# Substitutions in an antibody Fv against L-rhamnose mutarotase

Target, L-rhamnose mutarotase: MKRYGSIIGVRPEKLEEYKKLHAAVWPEVLRTIRECHIRNYSIYYKDGLLFSYYEYVGTDYEADMKKMAADPVTQKWWTFCEPCQQPLDTRADGEWWAVMEEVFHTD

Starting Fv, numbered sequentially along each chain: VH: QVQLVQSGAEVKKPGASVKVSCKGSGYTFTDYRIHWVRQAPGQRLEWIGEINPEKGETKYNQKFKGRVTLTVDISASTAYMELSSLRSEDTAVYYCARRPKNKPIDIWGQGTLVTVSS VL: DVVMTQSPLSLPVTPGEPASISCRSSQSLRYLFVRPLLNWYLQKPGQSPQLLIYGISNRASGVPDRFSGSGSGTDFTLKISRVEAEDVGVYYCMQHFKDEPTFGQGTKVEIK

Predicted structure:
Amino acid sequence: MKRYGSIIGVRPEKLEEYKKLHAAVWPEVLRTIRECHIRNYSIYYKDGLLFSYYEYVGTDYEADMKKMAADPVTQKWWTFCEPCQQPLDTRADGEWWAVMEEVFHTD
Amino acid sequence: QVQLVQSGAEVKKPGASVKVSCKGSGYTFTDYRIHWVRQAPGQRLEWIGEINPEKGETKYNQKFKGRVTLTVDISASTAYMELSSLRSEDTAVYYCARRPKNKPIDIWGQGTLVTVSS
Amino acid sequence: DVVMTQSPLSLPVTPGEPASISCRSSQSLRYLFVRPLLNWYLQKPGQSPQLLIYGISNRASGVPDRFSGSGSGTDFTLKISRVEAEDVGVYYCMQHFKDEPTFGQGTKVEIK
């Protein structure tokens, strides 16, 4: 199992739309997330930023991410979510959500 | 004025090596990755590799692994591409190009024709 | 590797008419945390490539608004609303950040 923390900005004028979308995430999107071995997936908002946390319990992360990206319903879902987001200038090359360093963990 | 100026055309025999230079001017050299791309006559553009001048980190197209070496001289604001064990199919125009983090390649050098013939 | 496939490969046009170039990727260019770039370049005769469109639909500085890009997933389009004589050359789509960067075959646009 591996833990992932990530951060991205949200456009202020799109925050309510983003929250409304995530209050009722499409069932097929949720199913794909679970089939890709993602668990305990949360997104938090504070001060113009979205913070995500999830756990990966699969065996081949890259294959699962490719499977998620191949799902047409998930692709459609992202066309609604991405216009609300504002990637950070501090993100590493190629990132959309900036990956955060884990500085503490306890079981 | 931002520009990348490449070294002149080269004619080489099979089995030789070539080293092409790419001098950047008008910008902060270490803020941009340098990509190398080639174009054989009548063919599509083909990515060769990239180098991060600040850290010296490189990535190579697997097709060229073992034959290509990318280096930089920060003090001279110059990137280099060395291609060894040349073959006739390596005949192409070789371009350097710069890219800022998370943005497209925006400025290309003028190209360097490398001709490999027996 | 992600294969980029352009169509048509040759596009004769009459000045003033619209033109459309298609580019298809062998894999999706949209991922949860990674954002591959889909860019368009024009290589005019005897010149090095120049950036036209980046990130699917953003025009580079100095590019006329007759050029537009669109698409999602695996299918992308470059449109020229009214072709001008200066628009001749080879157009390339390119993807970056998914595996190694790759280019399409190119589409040669010429005045008929």

All structures and outcomes described here are computed, and none is measured.

## Round 1: light-chain Leu32Phe/Phe33Arg

With Leu32Phe/Phe33Arg in CDR-L1, predicted binding is stronger than at the start. Light-chain Leu32 rests against target Met68 and Trp78, while the larger phenylalanine also reaches Ile38, Tyr41, Tyr54 and Met65. Light-chain Arg33 keeps the contact with target Trp97 and adds hydrogen bonds to Tyr41, Ser52 and the Trp97 backbone. Fuller hydrophobic packing and new polar contacts may both contribute. This design becomes the parent, the best so far and the basis for further substitutions.

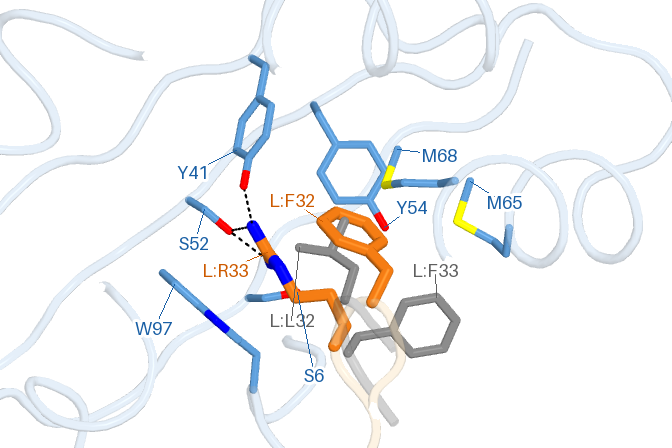
Light-chain Leu32Phe/Phe33Arg, with old side chains in gray, new ones in orange and target residues, including Tyr41, Ser52, Tyr54 and Trp97, in blue. Only one of the repeated predictions is pictured each time, with dashes for its possible hydrogen bonds; the text follows the consensus of the predictions, so the two can differ.

## Round 2: light-chain Ser28Lys/Arg30Leu

Ser28Lys/Arg30Leu in CDR-L1 ranks lower than the parent and is dropped. Light-chain Lys28 loses serine's hydrogen bond to target Gln75 and only grazes Ala70. Light-chain Leu30 touches target Ala69 but gives up arginine's salt bridge to Glu82 and contacts with Gln75 and Trp78, apparently a poor exchange.

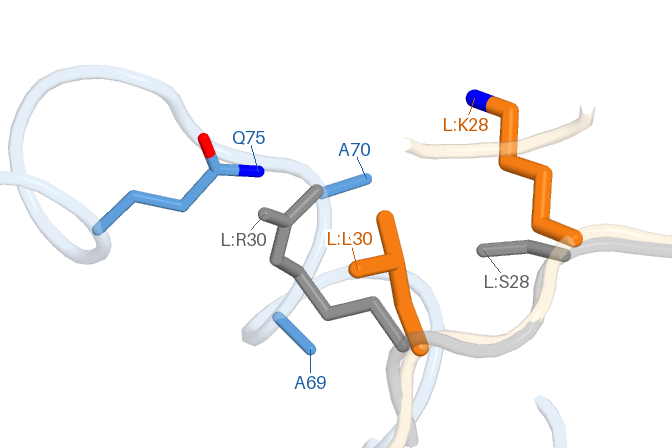
Light-chain Ser28Lys/Arg30Leu near target Ala69, Ala70 and Gln75, with the old binder superimposed on the new pose.

## Round 3: light-chain Tyr31Arg/Arg35Pro

The CDR-L1 pair Tyr31Arg/Arg35Pro is expected to help and joins the parent. Light-chain position 31 trades packing against target Met65, Lys66 and Ala69 for a hydrogen bond to the Gly94 backbone. Light-chain Pro35 lies against target Glu82 and Trp96, without arginine's salt bridge to Glu82 or backbone bond to Gly94. These contacts do not readily explain the gain, though proline may stiffen the loop.

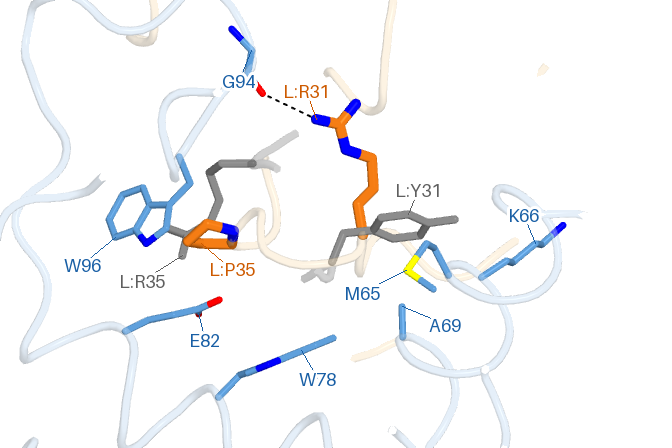
Light-chain Tyr31Arg/Arg35Pro with target Met65, Lys66, Ala69, Glu82, Gly94 and Trp96.

## Round 4: heavy-chain Asn102Glu

Predicted affinity is much lower with Asn102Glu in CDR-H3, so the parent stands. Heavy-chain Asn102 hydrogen-bonds to the target backbone at Ala92, Gly94 and Glu95. The variant cannot be placed reliably, but glutamate lacks the amide donor and would bring negative charge near target Asp93, both plausible costs.

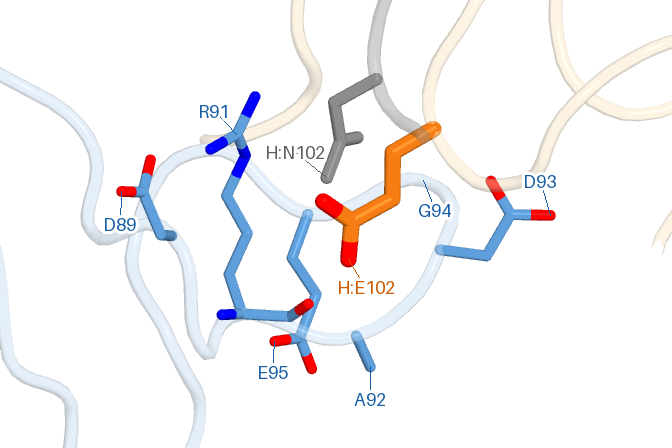
Heavy-chain Asn102Glu beside target Arg91, Ala92, Asp93, Gly94 and Glu95.

## Round 5: heavy-chain Arg33His/Arg99Gly

Arg33His/Arg99Gly, in CDR-H1 and CDR-H3, is computed to be strongly unfavorable and is discarded. Both arginines form salt bridges with target Asp93, whereas neither replacement holds a lasting contact. The binder shifts, and heavy-chain Lys101 loses its hold on the same target loop, suggesting that positive charge around Asp93 anchors the heavy chain.

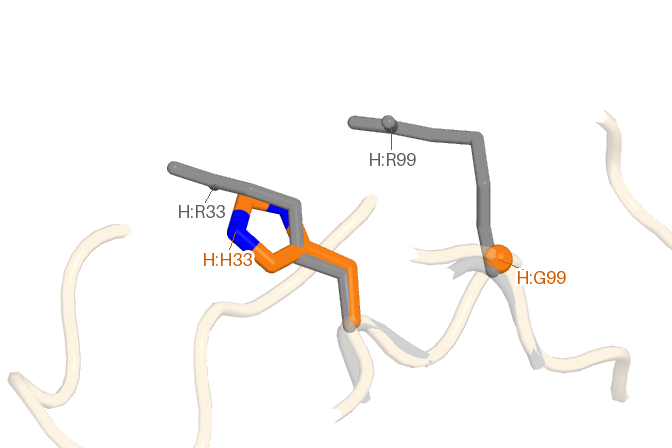
Heavy-chain Arg33His/Arg99Gly, with the old binder superimposed on the new pose.

## Round 6: light-chain Arg30Asn

Arg30Asn is expected to hurt and is not kept. Light-chain Asn30 hydrogen-bonds to the backbone of target Ala69 but loses the packing against Gln75 and Trp78 and the salt bridge to Glu82. A short, neutral side chain seems unable to span this helical surface as arginine does.

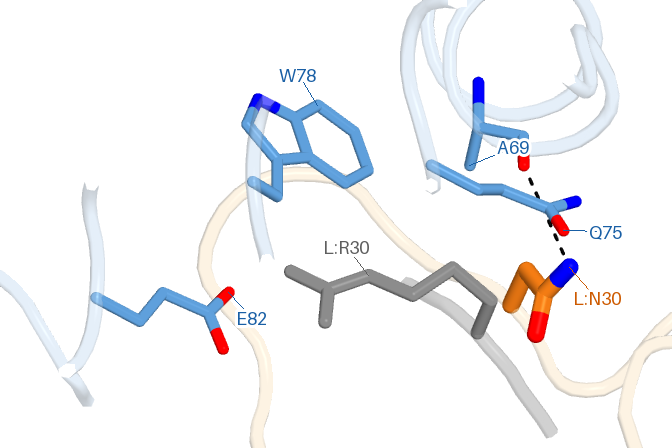
Light-chain Arg30Asn with target Ala69, Gln75, Trp78 and Glu82.

## Round 7: heavy-chain Lys101Asn/light-chain Arg30Tyr

Heavy-chain Lys101Asn/light-chain Arg30Tyr gives weaker predicted binding, leaving the parent in place. The new asparagine in CDR-H3 still touches target Asp93 but lacks lysine's hydrogen bonds to the Asp89 and Arg91 backbone. The tyrosine preserves packing against target Gln75 and Trp78 but cannot form the Glu82 salt bridge. Either lost cation could be responsible.

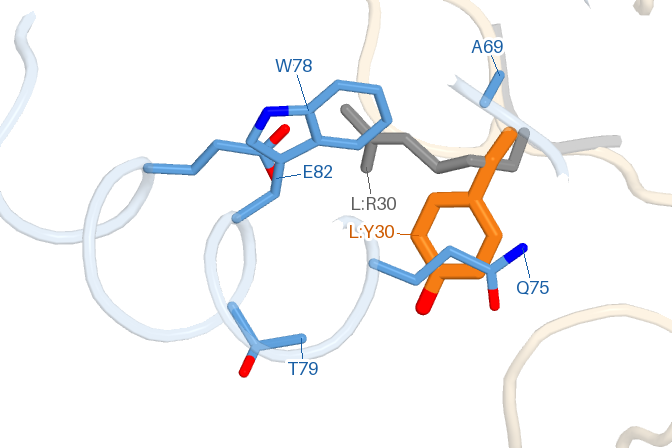
Light-chain Arg30Tyr with target Gln75, Trp78, Thr79 and Glu82.

## Round 8: heavy-chain Asn102Thr/light-chain Arg30Asn

Heavy-chain Asn102Thr/light-chain Arg30Asn ranks far lower and is set aside. Threonine keeps a bond from its backbone to target Asp93 but loses those to Ala92, Gly94 and Glu95. Light-chain Asn30 bonds to target Gln75, again without the salt bridge. Because Arg30Asn alone costs less, the threonine probably adds a penalty of its own.

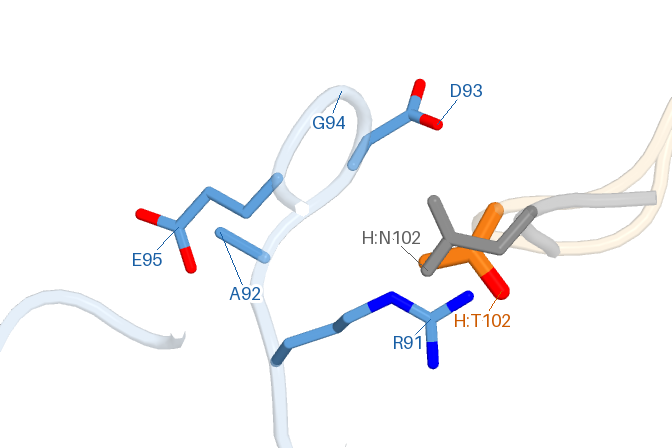
Heavy-chain Asn102Thr beside target Arg91 through Glu95.

## Round 9: heavy-chain Arg99His/Asn102Arg

Predicted binding is much weaker with Arg99His/Asn102Arg, and the parent is retained. Heavy-chain His99 loses the salt bridge to target Asp93. In a shifted pose, heavy-chain Arg102 bonds to the target backbone at Asp89 instead of Ala92, Gly94 and Glu95. It also sits close to target Arg91, which may repel it.

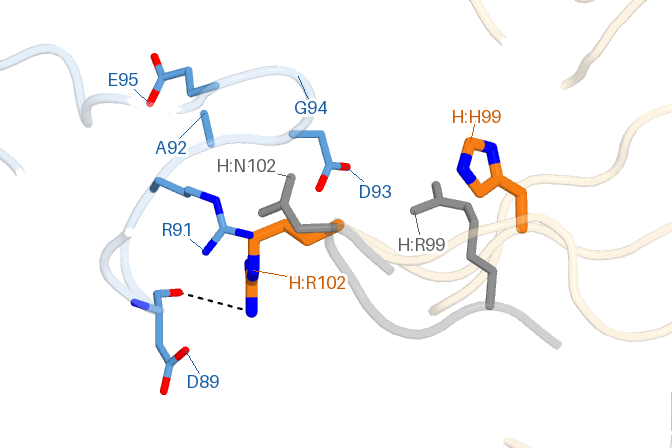
Heavy-chain Arg99His/Asn102Arg with target Asp89, Arg91, Asp93 and Gly94.

## Round 10: heavy-chain Arg99Tyr/light-chain Val34Leu

Heavy-chain Arg99Tyr/light-chain Val34Leu is computed to be unfavorable and is dropped. Tyrosine makes no stable contact, the binder moves, and heavy-chain Arg33 also loses its salt bridge to target Asp93. Light-chain Leu34 in CDR-L1, like valine, only brushes target Gly94 and Trp96. The lost salt bridges offer an explanation, although neither substitution is tested alone.

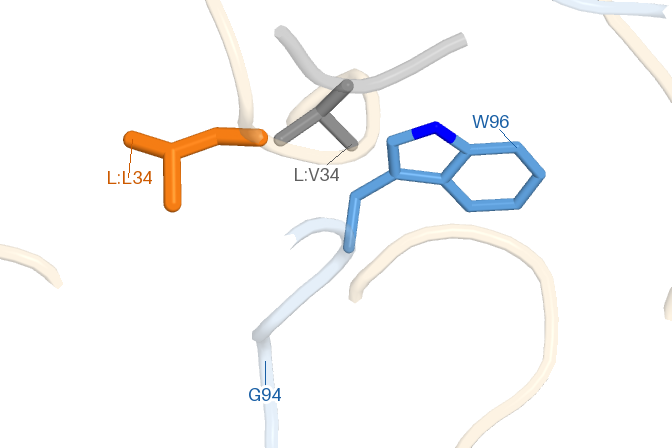
Light-chain Val34Leu near target Gly94 and Trp96.

## Round 11: light-chain Phe32Tyr/Pro35Leu

Phe32Tyr/Pro35Leu is expected to hurt considerably and is not carried forward. Light-chain Tyr32 keeps phenylalanine's packing and adds a hydrogen bond to target Tyr41. Light-chain Leu35 leaves target Glu82 but gains a backbone bond to Gly94, while light-chain Arg31 and heavy-chain Asn102 lose bonds to target Gly94 and Glu95, respectively. This mixed exchange hardly explains so large a drop. Burying a hydroxyl or loosening the loop might contribute.

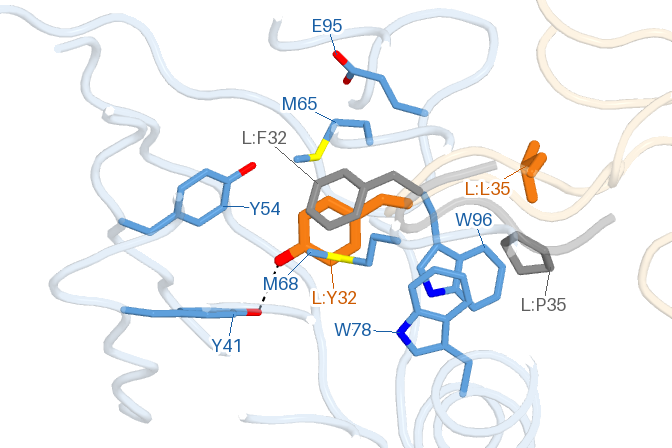
Light-chain Phe32Tyr/Pro35Leu with target Tyr41, Tyr54, Met65, Met68, Trp78 and Trp96.

## Round 12: heavy-chain Arg99Val/light-chain Arg30Asn

With heavy-chain Arg99Val/light-chain Arg30Asn, predicted affinity is far lower, and the parent stays. No dependable pose emerges, but the pair removes arginines that bridge to target Asp93 and Glu82. The drop exceeds that of Arg30Asn alone, which points to a contribution from heavy-chain Arg99.

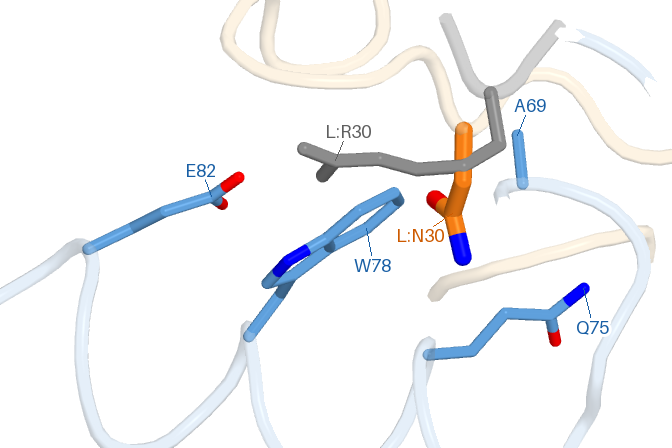
Light-chain Arg30Asn near target Ala69, Gln75, Trp78 and Glu82.

## Round 13: light-chain Val34Ile

Val34Ile ranks higher and becomes the new parent. Valine only skims target Glu82, Gly94 and Trp96, and isoleucine has no persistent target contact. Nearby, light-chain Ser28 and the Arg30 backbone regain hydrogen bonds to target Gln75, while light-chain Arg31 loses its bond to target Gly94. The benefit is probably indirect, perhaps through the shape of CDR-L1.

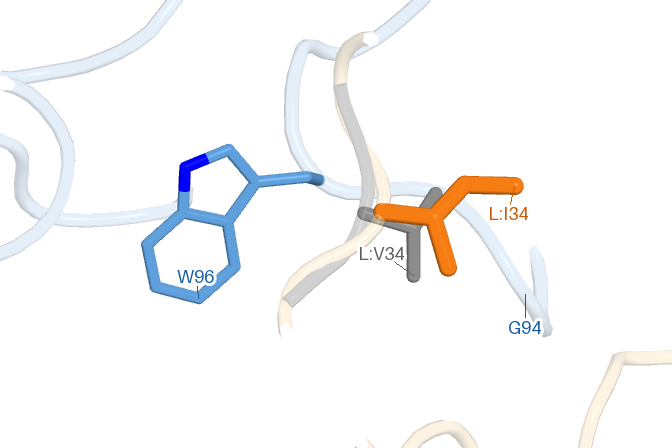
Light-chain Val34Ile near target Gly94 and Trp96.

## Round 14: heavy-chain Pro100Glu/Pro104Gly

Pro100Glu/Pro104Gly in CDR-H3 makes predicted binding much weaker and is discarded. Neither position steadily touches the target before or after. Elsewhere, light-chain Arg33 loses a bond to target Ser6, and light-chain Pro35 leaves target Glu82. These small changes explain little, but the prolines may hold CDR-H3 in shape.

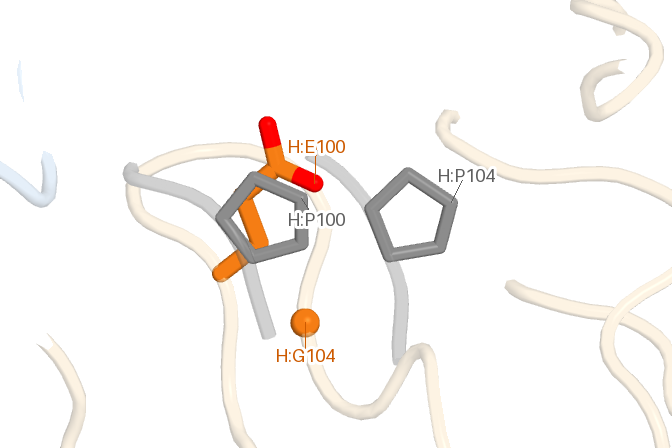
Heavy-chain Pro100Glu/Pro104Gly in close-up.

## Round 15: light-chain Arg33Leu

Arg33Leu is computed to be highly unfavorable, so the arginine remains. Leucine packs against target Trp78 and Trp97 but cannot replace the hydrogen bonds to Ser6, Tyr41 and Ser52, and CDR-L1 also loses its bonds to target Gln75. Despite its aromatic surroundings, this site appears to favor a long donor that reaches the target's hydroxyl groups.

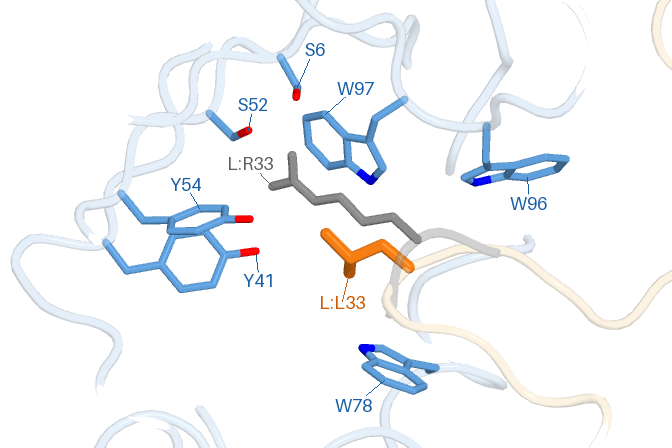
Light-chain Arg33Leu with target Ser6, Tyr41, Ser52, Trp78 and Trp97.

## Round 16: heavy-chain Pro104Gly/light-chain Glu100Pro

Predicted affinity is lower for heavy-chain Pro104Gly/light-chain Glu100Pro, and the pair is not kept. These CDR-H3 and CDR-L3 positions make no lasting target contact in either design. Minor repacking of light-chain Arg30 and Pro35 gives no clear explanation, leaving altered loop conformation as a possibility.

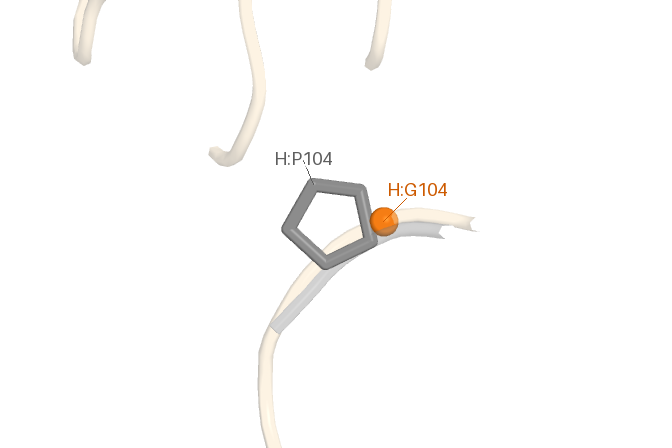
Heavy-chain Pro104Gly in close-up.

## Round 17: light-chain Arg33Val/Pro35Asn

Arg33Val/Pro35Asn ranks much lower than the parent and is dropped. Its pose is too uncertain to assign contacts. Valine cannot supply arginine's hydrogen bonds to target Ser6, Tyr41 and Ser52, and asparagine removes the proline ring that lies against target Glu82 and Trp96, so both may matter.

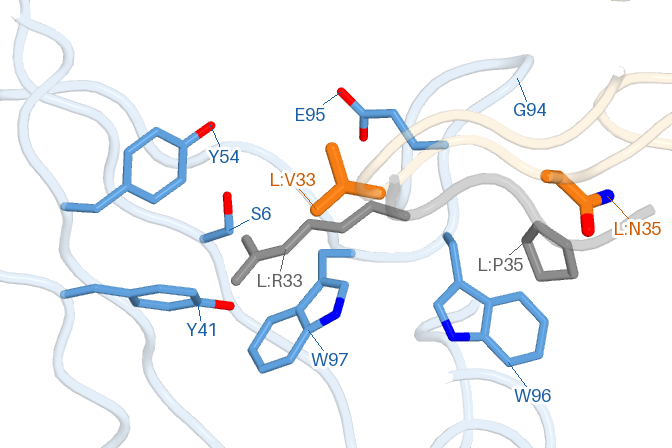
Light-chain Arg33Val/Pro35Asn with target Ser6, Tyr41, Gly94, Trp96 and Trp97.

## Round 18: heavy-chain Lys101His

Lys101His is expected to hurt, and the parent is unchanged. Histidine keeps the hydrogen bond to the backbone of target Arg91 and touches Ala92 and Asp93, but loses the bond to Asp89. Lysine's reach and positive charge probably suit this acidic loop better.

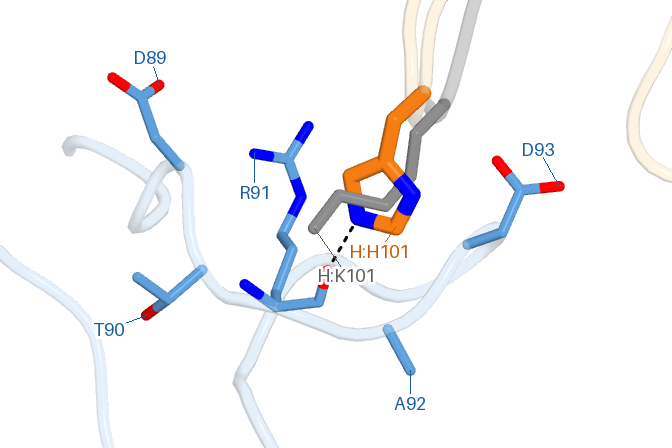
Heavy-chain Lys101His beside target Asp89 through Asp93.

## Final design

The best design carries light-chain Tyr31Arg/Leu32Phe/Phe33Arg/Val34Ile/Arg35Pro, from rounds 1, 3 and 13, with the heavy chain unchanged. It ranks far higher than the start, and its interface is predicted with confidence.

Final sequence: VH: QVQLVQSGAEVKKPGASVKVSCKGSGYTFTDYRIHWVRQAPGQRLEWIGEINPEKGETKYNQKFKGRVTLTVDISASTAYMELSSLRSEDTAVYYCARRPKNKPIDIWGQGTLVTVSS VL: DVVMTQSPLSLPVTPGEPASISCRSSQSLRRFRIPPLLNWYLQKPGQSPQLLIYGISNRASGVPDRFSGSGSGTDFTLKISRVEAEDVGVYYCMQHFKDEPTFGQGTKVEIK

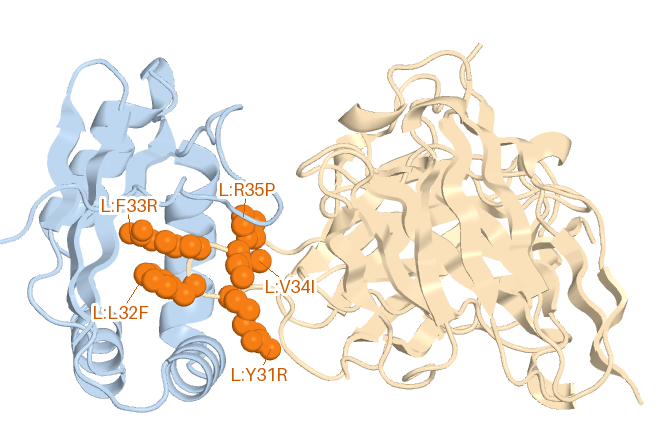
The whole final complex, with the target in pale blue, the binder in pale orange and side chains that differ from the start as orange spheres.

## What the predictions favor

At the target loop around Asp93, the predictions favor positive charge and hydrogen-bond donors. Heavy-chain Arg33 and Arg99 supply salt bridges, while the long Lys101 and the small amide of Asn102 engage the target backbone. Every variant replacing heavy-chain Asn102 ranks far lower, including glutamate alone.

In CDR-L1, they favor a nonpolar aromatic ring, light-chain Phe32, against target Tyr54, Met65, Met68 and Trp78. Long cationic side chains lie on either side: light-chain Arg33 reaches target Ser6, Tyr41 and Ser52, and light-chain Arg30 pairs with target Glu82. Light-chain Ser28 bonds to target Gln75, while light-chain Ile34 and Pro35 may shape the loop. The gains with light-chain Arg31, Phe32 and Pro35 come only from paired substitutions, and Arg31 has no steady contact in the final model.

The predictions argue against removing the cations that face target Asp93 and Glu82, placing an acid at heavy-chain position 102, or making light-chain position 33 hydrophobic. Variants that replace the CDR-H3 prolines or light-chain Pro35 also rank lower, although each carries a second substitution.